The target is an archaeal toxin of the RelE/ParE family, from a type II toxin-antitoxin system.

Target sequence: MTFTVTLASQPRKFIKKLSEPNLARVFKKLDALSSNPLPKGAKIVEGRREKTYRVRAGDIRILYTVFWEEKVVLISIIDRRPTAYR

Starting nanobody, numbered sequentially along the chain: QVQLVESGGGSVQAGGSLRLSCAASGSTSSIKTVGWFRQAPGKEREGVAALIPYTGSTYYANSVKGRFTVSLDNAKNTVYLQMNSLKPEDTALYYCAATDEYLFGLASEDNYDYWGQGTQVTVSA

This is the structural model for those sequences.
């Protein structure tokens, strides 16, 4: 059974700023999370009370929490690494 | 504002096919996710299929997977639900729904803002 991936406020605002190629890359990752919330390459983000995972779409990182009983993946943060090139 | 109008419902014998249409009008560029729901008599409304127009991603309930296909005609602002190999259990009032949020998967009806009036599908044995 698949999961529903939803976006919190910060990710919803962030994706409006992305170019079409980067948006497509992010959306491909979000779609994949709906099928498997723990894909190869997902890593635990240490130091958080709620279990938080991270995947990447190029230089964009995506942080999320999995609600296993509800089968929901909540995307809490989408951003670029602090050393992103302009 | 978005208005949704379903059509294409009707009566068929088991094993038959129907194609439902969901025509959208109004602020249609704001639509990020479209869902199909159904409600059989005496049951709660359930999600059947969903589509994200921007990516083309589609999602299906296990009970209809392999038999139903959702698709989009951007030129007509219309989403279709092709229903093949229909069973009596598919008898229900079918609704089209839309929201301005991206939902990857079959979300609950509470996540959808706009609803059509529904179109009846009846499948006889």
């Amino acid at each position: 059974m698949t999961f529903t991936v939803t976006l919190a406020s910060q990710p919803r605002k962030f994706i409006k700023k992305l170019s079409e190629p980067n948006l497509a890359r992010v959306f491909k990752k979000l779609d994949a999370l709906s099928s498997n919330p723990l894909p190869k390459g997902a890593k635990i983000v240490e130091g958080r009370r709620e279990k938080t995972y991270r995947v990447r779409a190029g230089d964009i990182r995506i942080l999320y929490t999995v609600f296993w009983e509800e089968k929901v993946v909540l995307i809490s943060i989408i951003d670029r690494r602090p050393t992103a090139y302009r | 504002q978005v208005q949704l109008v379903e059509s294409g419902g009707g009566s068929v014998q088991a094993g038959g096919s129907l194609r439902l249409s969901c025509a959208a009008s109004g602020s249609t560029s704001s639509i990020k996710t479209v869902g199909w729901f159904r409600q059989a008599p005496g049951k709660e409304r359930e999600g059947v299929a969903a589509l994200i127009p921007y990516t083309g991603s589609t999602y299906y309930a296990n009970s209809v997977k392999g038999r139903f296909t959702v698709s989009l005609d951007n030129a007509k602002n219309t989403v279709y639900l092709q229903m093949n190999s229909l069973k009596p259990e598919d008898t229900a009032l079918y609704y089209c729904a839309a929201t301005d949020e991206y939902l990857f998967g079959l979300a609950s009806e509470d996540n959808y803002d706009y609803w059509g009036q529904g179109t009846q599908v009846t499948v006889s044995a």

All structures and effects described here come from computer prediction, and none has been checked by experiment.

The mutant Y102N+F104I is predicted to weaken binding sharply. In the starting nanobody, CDR3 residue Tyr102 rests against target Ile15 and Phe27. Nearby Phe104 forms a main-chain hydrogen bond with target Val5 and nestles among Val5, Phe27, Leu30 and Asp31. With both rings gone, the model cannot place the binder reliably. Lost hydrophobic contact is a likely cause, though the two swaps share the blame.

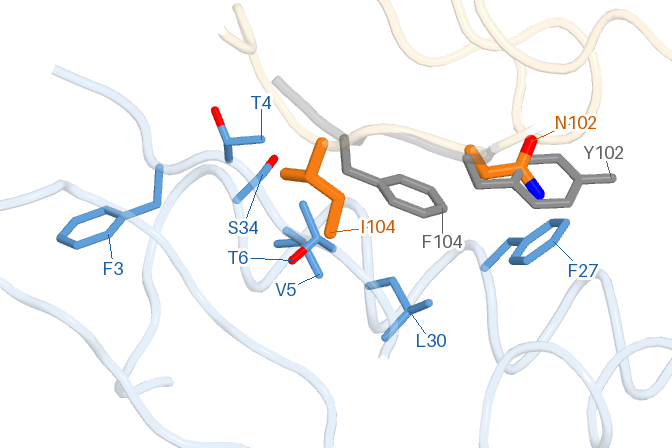
Y102N+F104I overlaid on the parent's pose near target Val5, Phe27 and Leu30, with old side chains gray, new ones orange and target residues blue. Only one of the repeated predictions is pictured each time, with dashes for its possible hydrogen bonds; the text counts only contacts that most of the models share.

Y102F+F104L also ranks far below the parent sequence. These swaps are gentler, as position 102 gives up only a hydroxyl and position 104 stays hydrophobic, yet again no dependable complex emerges. Either the hydroxyl matters or leucine cannot fill the space that phenylalanine occupies between the target's strand and helix.

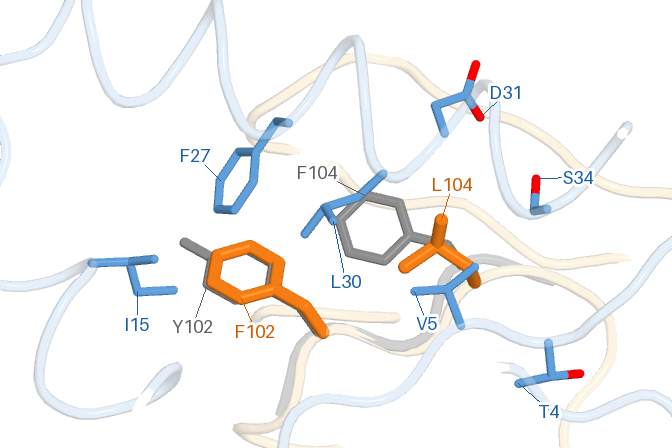
Y102F+F104L overlaid on the parent's pose, with target Val5, Ile15, Phe27 and Leu30.

L106I+D110R, both in CDR3, is a better predicted binder and becomes the parent sequence. Ile106 keeps the hydrogen bond that the Leu106 backbone makes to target Thr4. Position 110 reverses its charge but has no lasting contact with the target as either aspartate or arginine, so the contacts do not account for the gain.

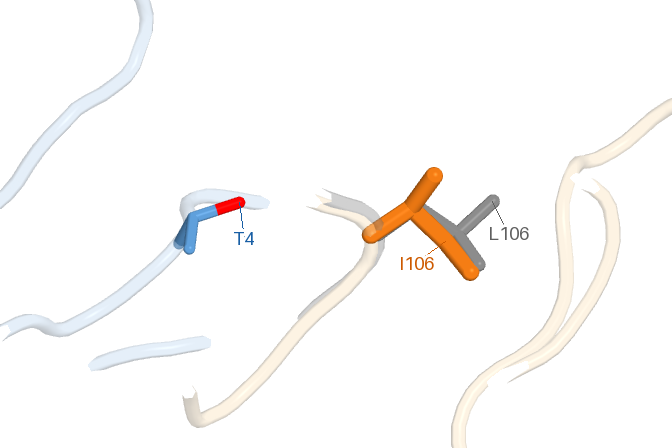
L106I beside target Thr4.

The reversion I106L leaves predicted binding essentially unchanged, and the parent sequence keeps Ile106. The backbone bond to target Thr4 survives with either isomer, while binder Tyr59 picks up some packing against target Asp31. Since this mutant still carries Arg110, the earlier gain probably comes from D110R, perhaps through the loop's shape or the binder's overall charge.

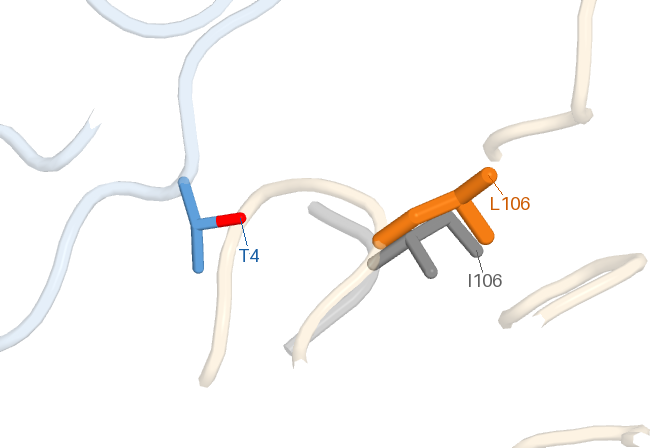
I106L beside target Thr4.

Y54I+I106L is expected to reduce affinity greatly. In CDR2, Tyr54 lies across the target's helical residues Leu23 and Phe27, whereas the shorter isoleucine reaches only Phe27. Leu106 still bonds to target Thr4 and is neutral when tested alone, which points to Y54I as the costly swap. A broad, flat ring seems to cover this hydrophobic patch better than a compact branched chain.

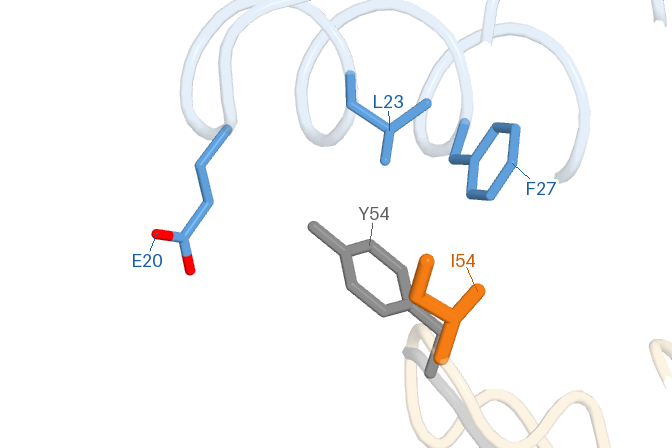
Y54I with target Glu20, Leu23 and Phe27.

With Y59W in CDR2, the design ranks much lower. Tyr59 hydrogen-bonds to target Asp31. Tryptophan keeps a bond to that residue and adds one to Ser34, and binder Tyr54 gains a bond to target Glu20. The contacts therefore leave the drop unexplained. The bulkier ring may shift how the binder sits, and extra hydrogen bonds are evidently no guarantee of a better prediction.

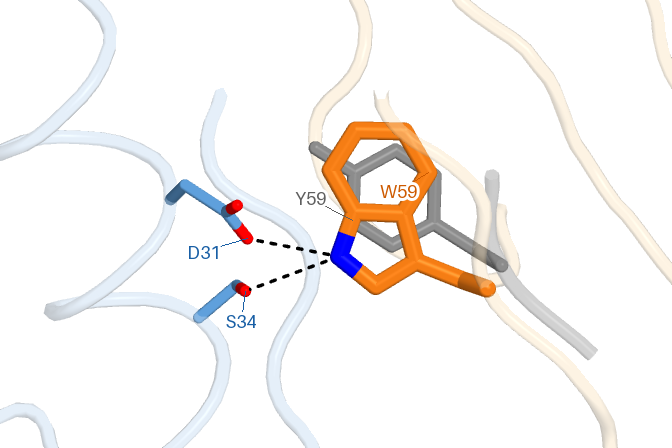
Y59W with target Asp31 and Ser34.

Y59K+G105Q is a far poorer predicted binder than the parent sequence. Lysine could in principle pair with target Asp31 in place of the tyrosine hydroxyl, but it is flexible and lacks the ring. Glutamine adds a side chain in CDR3 where Gly105 just grazes target Phe3 and Thr4. The model finds no trustworthy arrangement for the mutant, and either swap could be responsible.

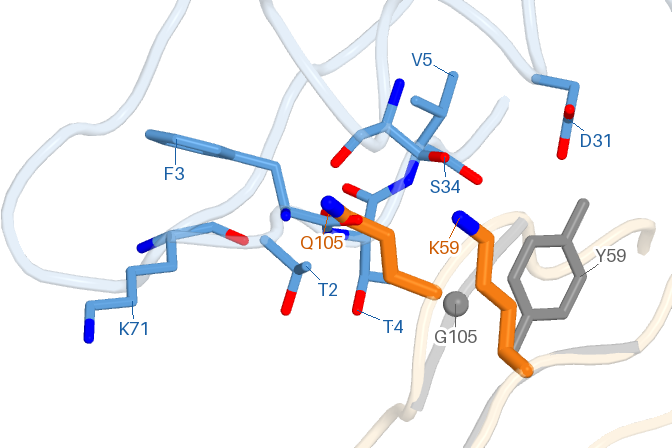
Y59K+G105Q overlaid on the parent's pose, with target Phe3, Thr4, Asp31 and Ser34.

G105L on its own is expected to hurt badly. The glycine's light contact with target Phe3 and Thr4 gives way to a complex too uncertain to interpret. Gly105 sits between Phe104 and Ile106, both of which use their backbones to bond to the target's strand. A side chain here may have no room, or the loop may need backbone angles that only glycine adopts easily. Either reason would also fit the result with glutamine.

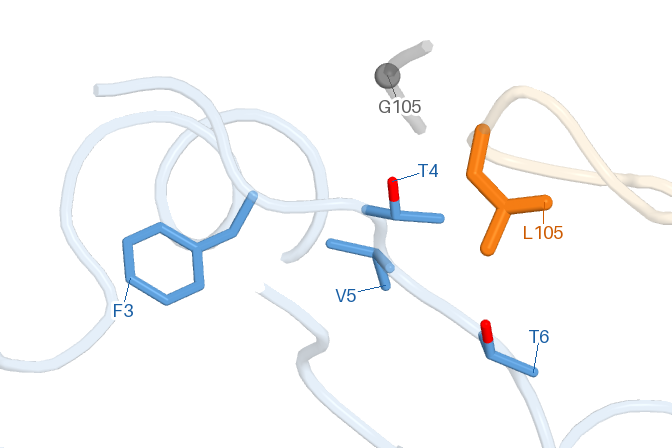
G105L with target Phe3, Thr4, Val5 and Thr6.

L103F is predicted to strengthen binding and is carried forward. In the parent sequence, this CDR3 leucine leans on target Thr6 alone, while phenylalanine spans both Thr4 and Thr6. Alternate residues of a strand point the same way, so these threonines present a shared surface, methyl groups included. The wider ring probably helps by covering more of it.

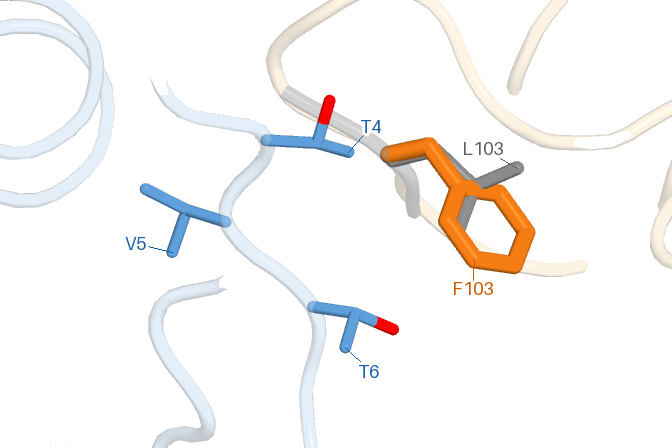
L103F with target Thr4, Val5 and Thr6.

S108P ranks about level with the parent sequence and is not kept. Neither serine nor proline at this CDR3 position engages the target consistently, and the loop appears to tolerate the stiffer backbone. The salt bridge between binder Glu101 and target Arg12 disappears in this mutant at no evident cost, suggesting that it contributes little.

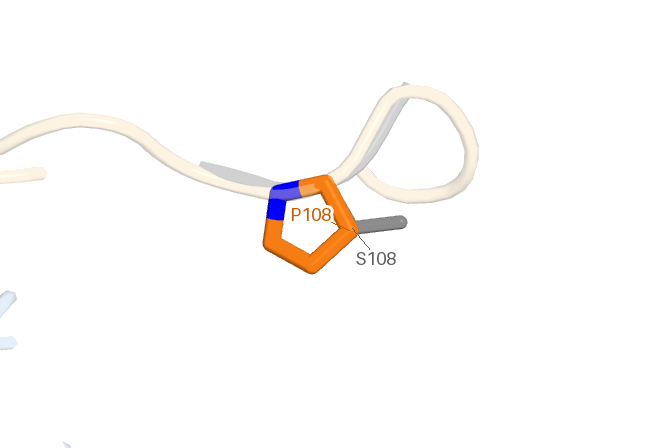
S108P, with no target residue near enough to be drawn.

F104L, as a single swap, is expected to reduce affinity steeply. Phe104 normally sits between target Val5 on the strand and Phe27, Leu30 and Asp31 on the helix, and with leucine the model no longer settles on a binding mode. This swap would be enough to account for the drop seen with Y102F+F104L, so the value of the Tyr102 hydroxyl remains unknown.

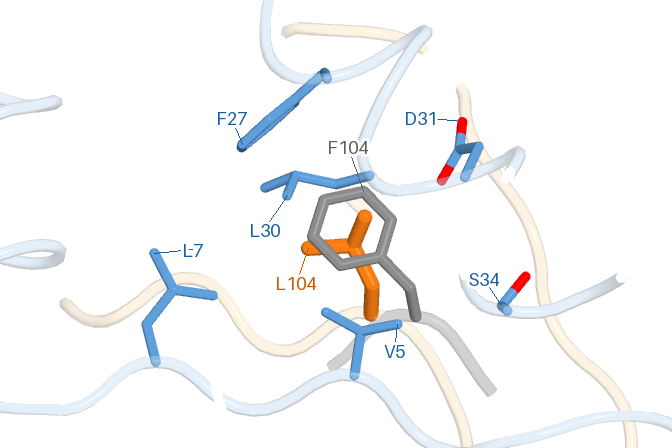
F104L with target Val5, Leu7, Phe27, Leu30 and Asp31.

E101R is expected to enhance affinity, and this mutant takes over as the parent sequence. The swap trades the CDR3 salt bridge to target Arg12 for two positive charges near each other, which would ordinarily be unfavorable. However, the backbone of binder Tyr102 now forms a hydrogen bond with target Thr6. One reading is that the loop, no longer tethered to Arg12, seats better along the strand, while water screens the repulsion.

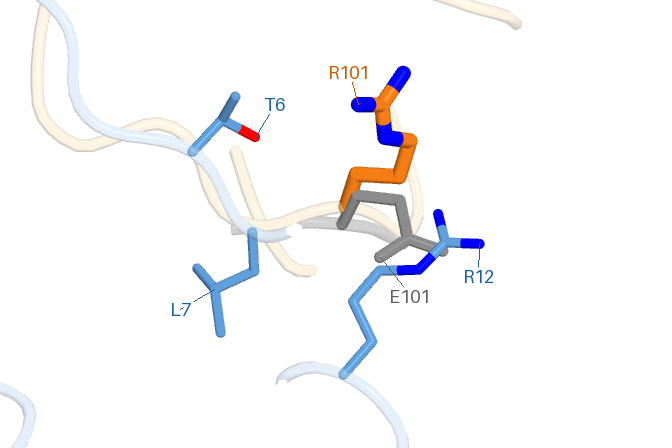
E101R with target Thr6, Leu7 and Arg12.

F103N drops far down the ranking. Where phenylalanine covers target Thr4 and Thr6, the small, polar asparagine only brushes Val5 and Thr6, and the backbone bond from binder Tyr102 to Thr6 is lost as well. Taken with the result for leucine, this suggests that position 103 rewards a large nonpolar surface, which may also steady the neighboring backbone against the strand.

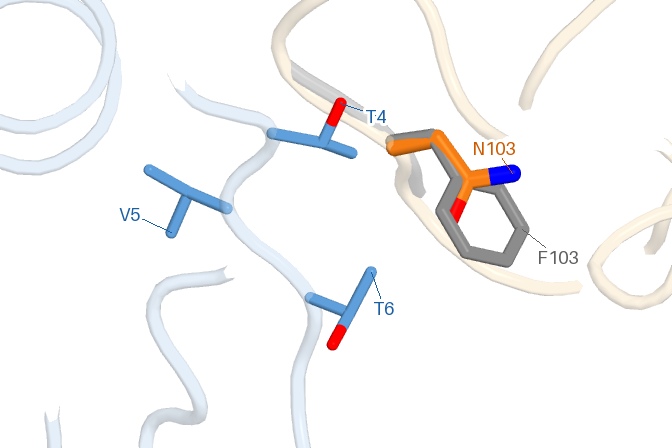
F103N with target Thr4, Val5 and Thr6.

S57V+G105R is predicted to weaken binding severely. In the parent sequence, CDR2 residue Ser57 makes only glancing contact with target Asp31, as Gly105 does with Phe3 and Thr4. The mutant cannot be positioned with any certainty. Valine would put a nonpolar group beside an acid, but it is not tested alone. The result with G105L makes the large side chain at 105 a plausible cause by itself.

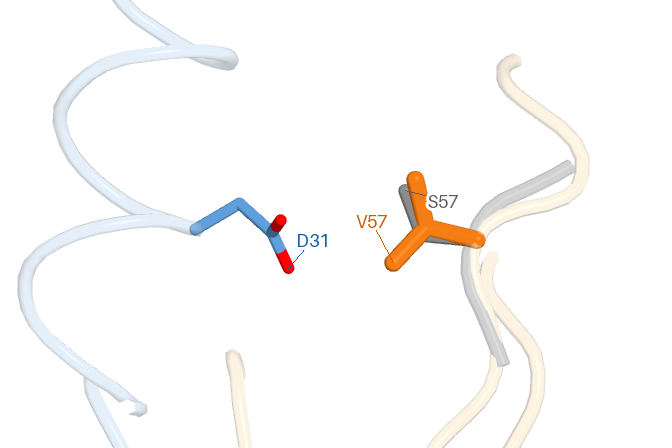
S57V, from S57V+G105R, overlaid on the parent's pose near target Asp31.

R101G+F104A is a much poorer predicted binder. Glycine removes the positive charge near target Arg12 and makes the loop more flexible, while alanine leaves only a methyl group where Phe104 meets target Val5, Phe27, Leu30 and Asp31. No reliable complex is predicted. Given the effect of even leucine at 104, the missing ring is the likelier cause, although the glycine's share cannot be separated.

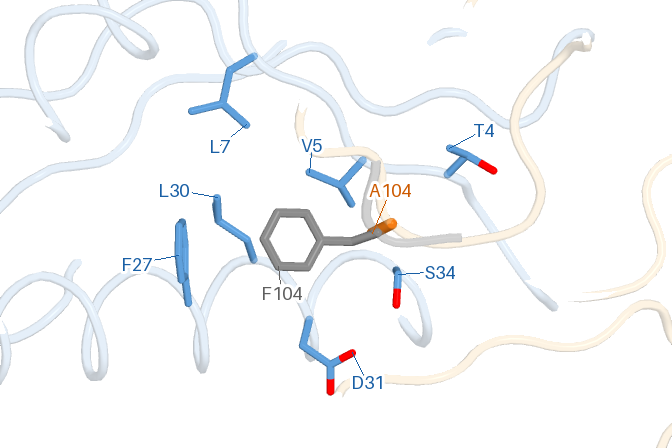
F104A, from R101G+F104A, overlaid on the parent's pose with target Val5, Phe27, Leu30 and Asp31.

T55A is expected neither to help nor to hurt appreciably, so Thr55 stays. This CDR2 threonine sits against target Phe27, and alanine retains only a faint contact. Binder Tyr54, Tyr102 and Phe104 also meet Phe27 in the parent sequence, which may be why the threonine's contribution is dispensable.

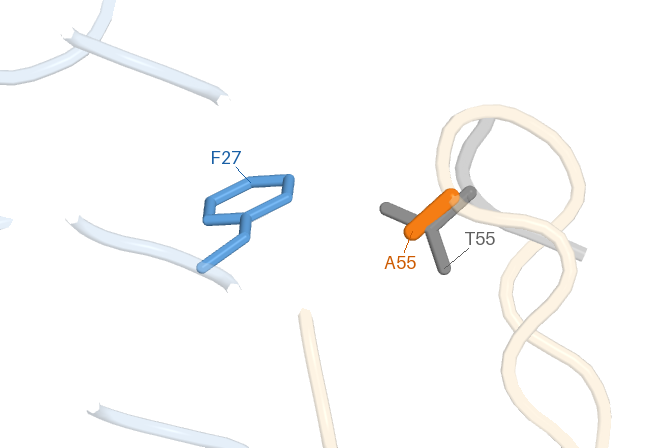
T55A beside target Phe27.

F104L, now in the parent sequence carrying Arg101, again ranks far lower. This time the modelled complex can be read. Leucine keeps the main-chain bond to target Val5 and still touches Phe27 and Leu30, but it loses the packing against Val5 and Asp31. The backbone bond is thus not sufficient, and the site appears to need a ring wide enough to reach both strand and helix.

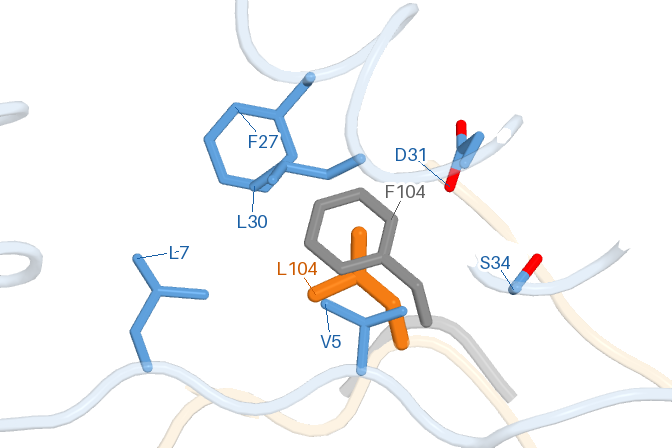
F104L with target Val5, Phe27, Leu30 and Asp31.

Y54R+A107V is expected to hurt binding substantially. Arg54 forms a salt bridge with target Glu20 and stays against Leu23, but gives up the tyrosine's contact with Phe27. In CDR3, valine presses on target Thr4, which Ala107 only skims, and the backbone bond from binder Tyr102 to target Thr6 disappears. Either swap could be at fault. Valine may push the loop off the strand, and arginine, like isoleucine, covers only part of the patch that Tyr54 spans.

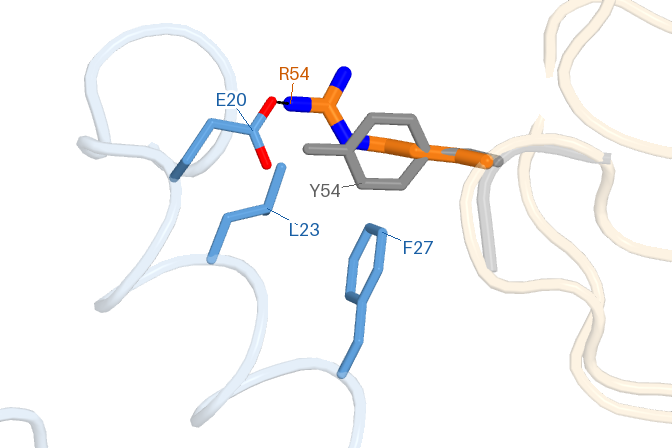
Y54R, from Y54R+A107V, with target Glu20, Leu23 and Phe27.

The best design overall carries E101R+L103F+L106I+D110R, all in CDR3. It ranks far above the starting nanobody, and its interface is predicted with confidence.

Final sequence: QVQLVESGGGSVQAGGSLRLSCAASGSTSSIKTVGWFRQAPGKEREGVAALIPYTGSTYYANSVKGRFTVSLDNAKNTVYLQMNSLKPEDTALYYCAATDRYFFGIASERNYDYWGQGTQVTVSA

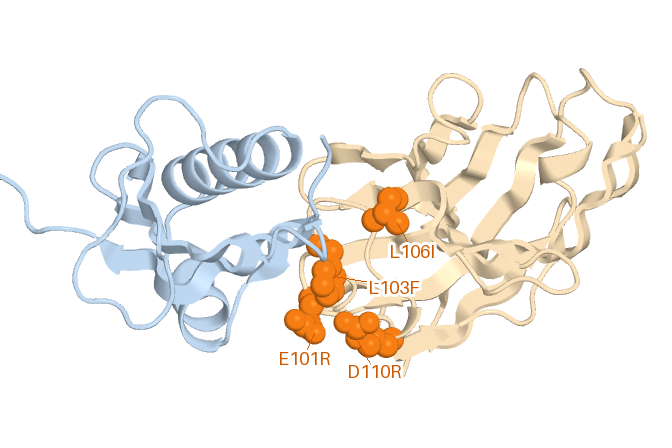
The whole final complex, with the target pale blue, the binder pale orange and the side chains that differ from the start as orange spheres.

The predictions favor a binder that lays its CDR3 backbone along the target's Thr4 to Thr6 strand, hydrogen-bonding through positions 102, 104 and 106, and covers the adjoining helical surface with aromatic rings. Position 104 wants phenylalanine, reaching from target Val5 to Phe27, Leu30 and Asp31. Position 103 does best with phenylalanine over Thr4 and Thr6, and position 105 is best left as glycine. Tyr102 covers target Ile15 and Phe27, though it is never swapped alone. In CDR2, the favored residues are Tyr54, across target Leu23 and Phe27, and Tyr59, bonded to Asp31. Arginine is preferred to glutamate at 101 and probably to aspartate at 110, without forming a salt bridge to the target at either. There is latitude for alanine at 55, leucine at 106 and proline at 108.

The predictions argue against smaller side chains at 103 or 104, bulk at 105, tryptophan at 59, and probably any loss of the ring at 54. On this target, a new salt bridge or side-chain hydrogen bond is a poor guide to predicted affinity, and aromatic coverage with a well-seated CDR3 backbone appears to matter more.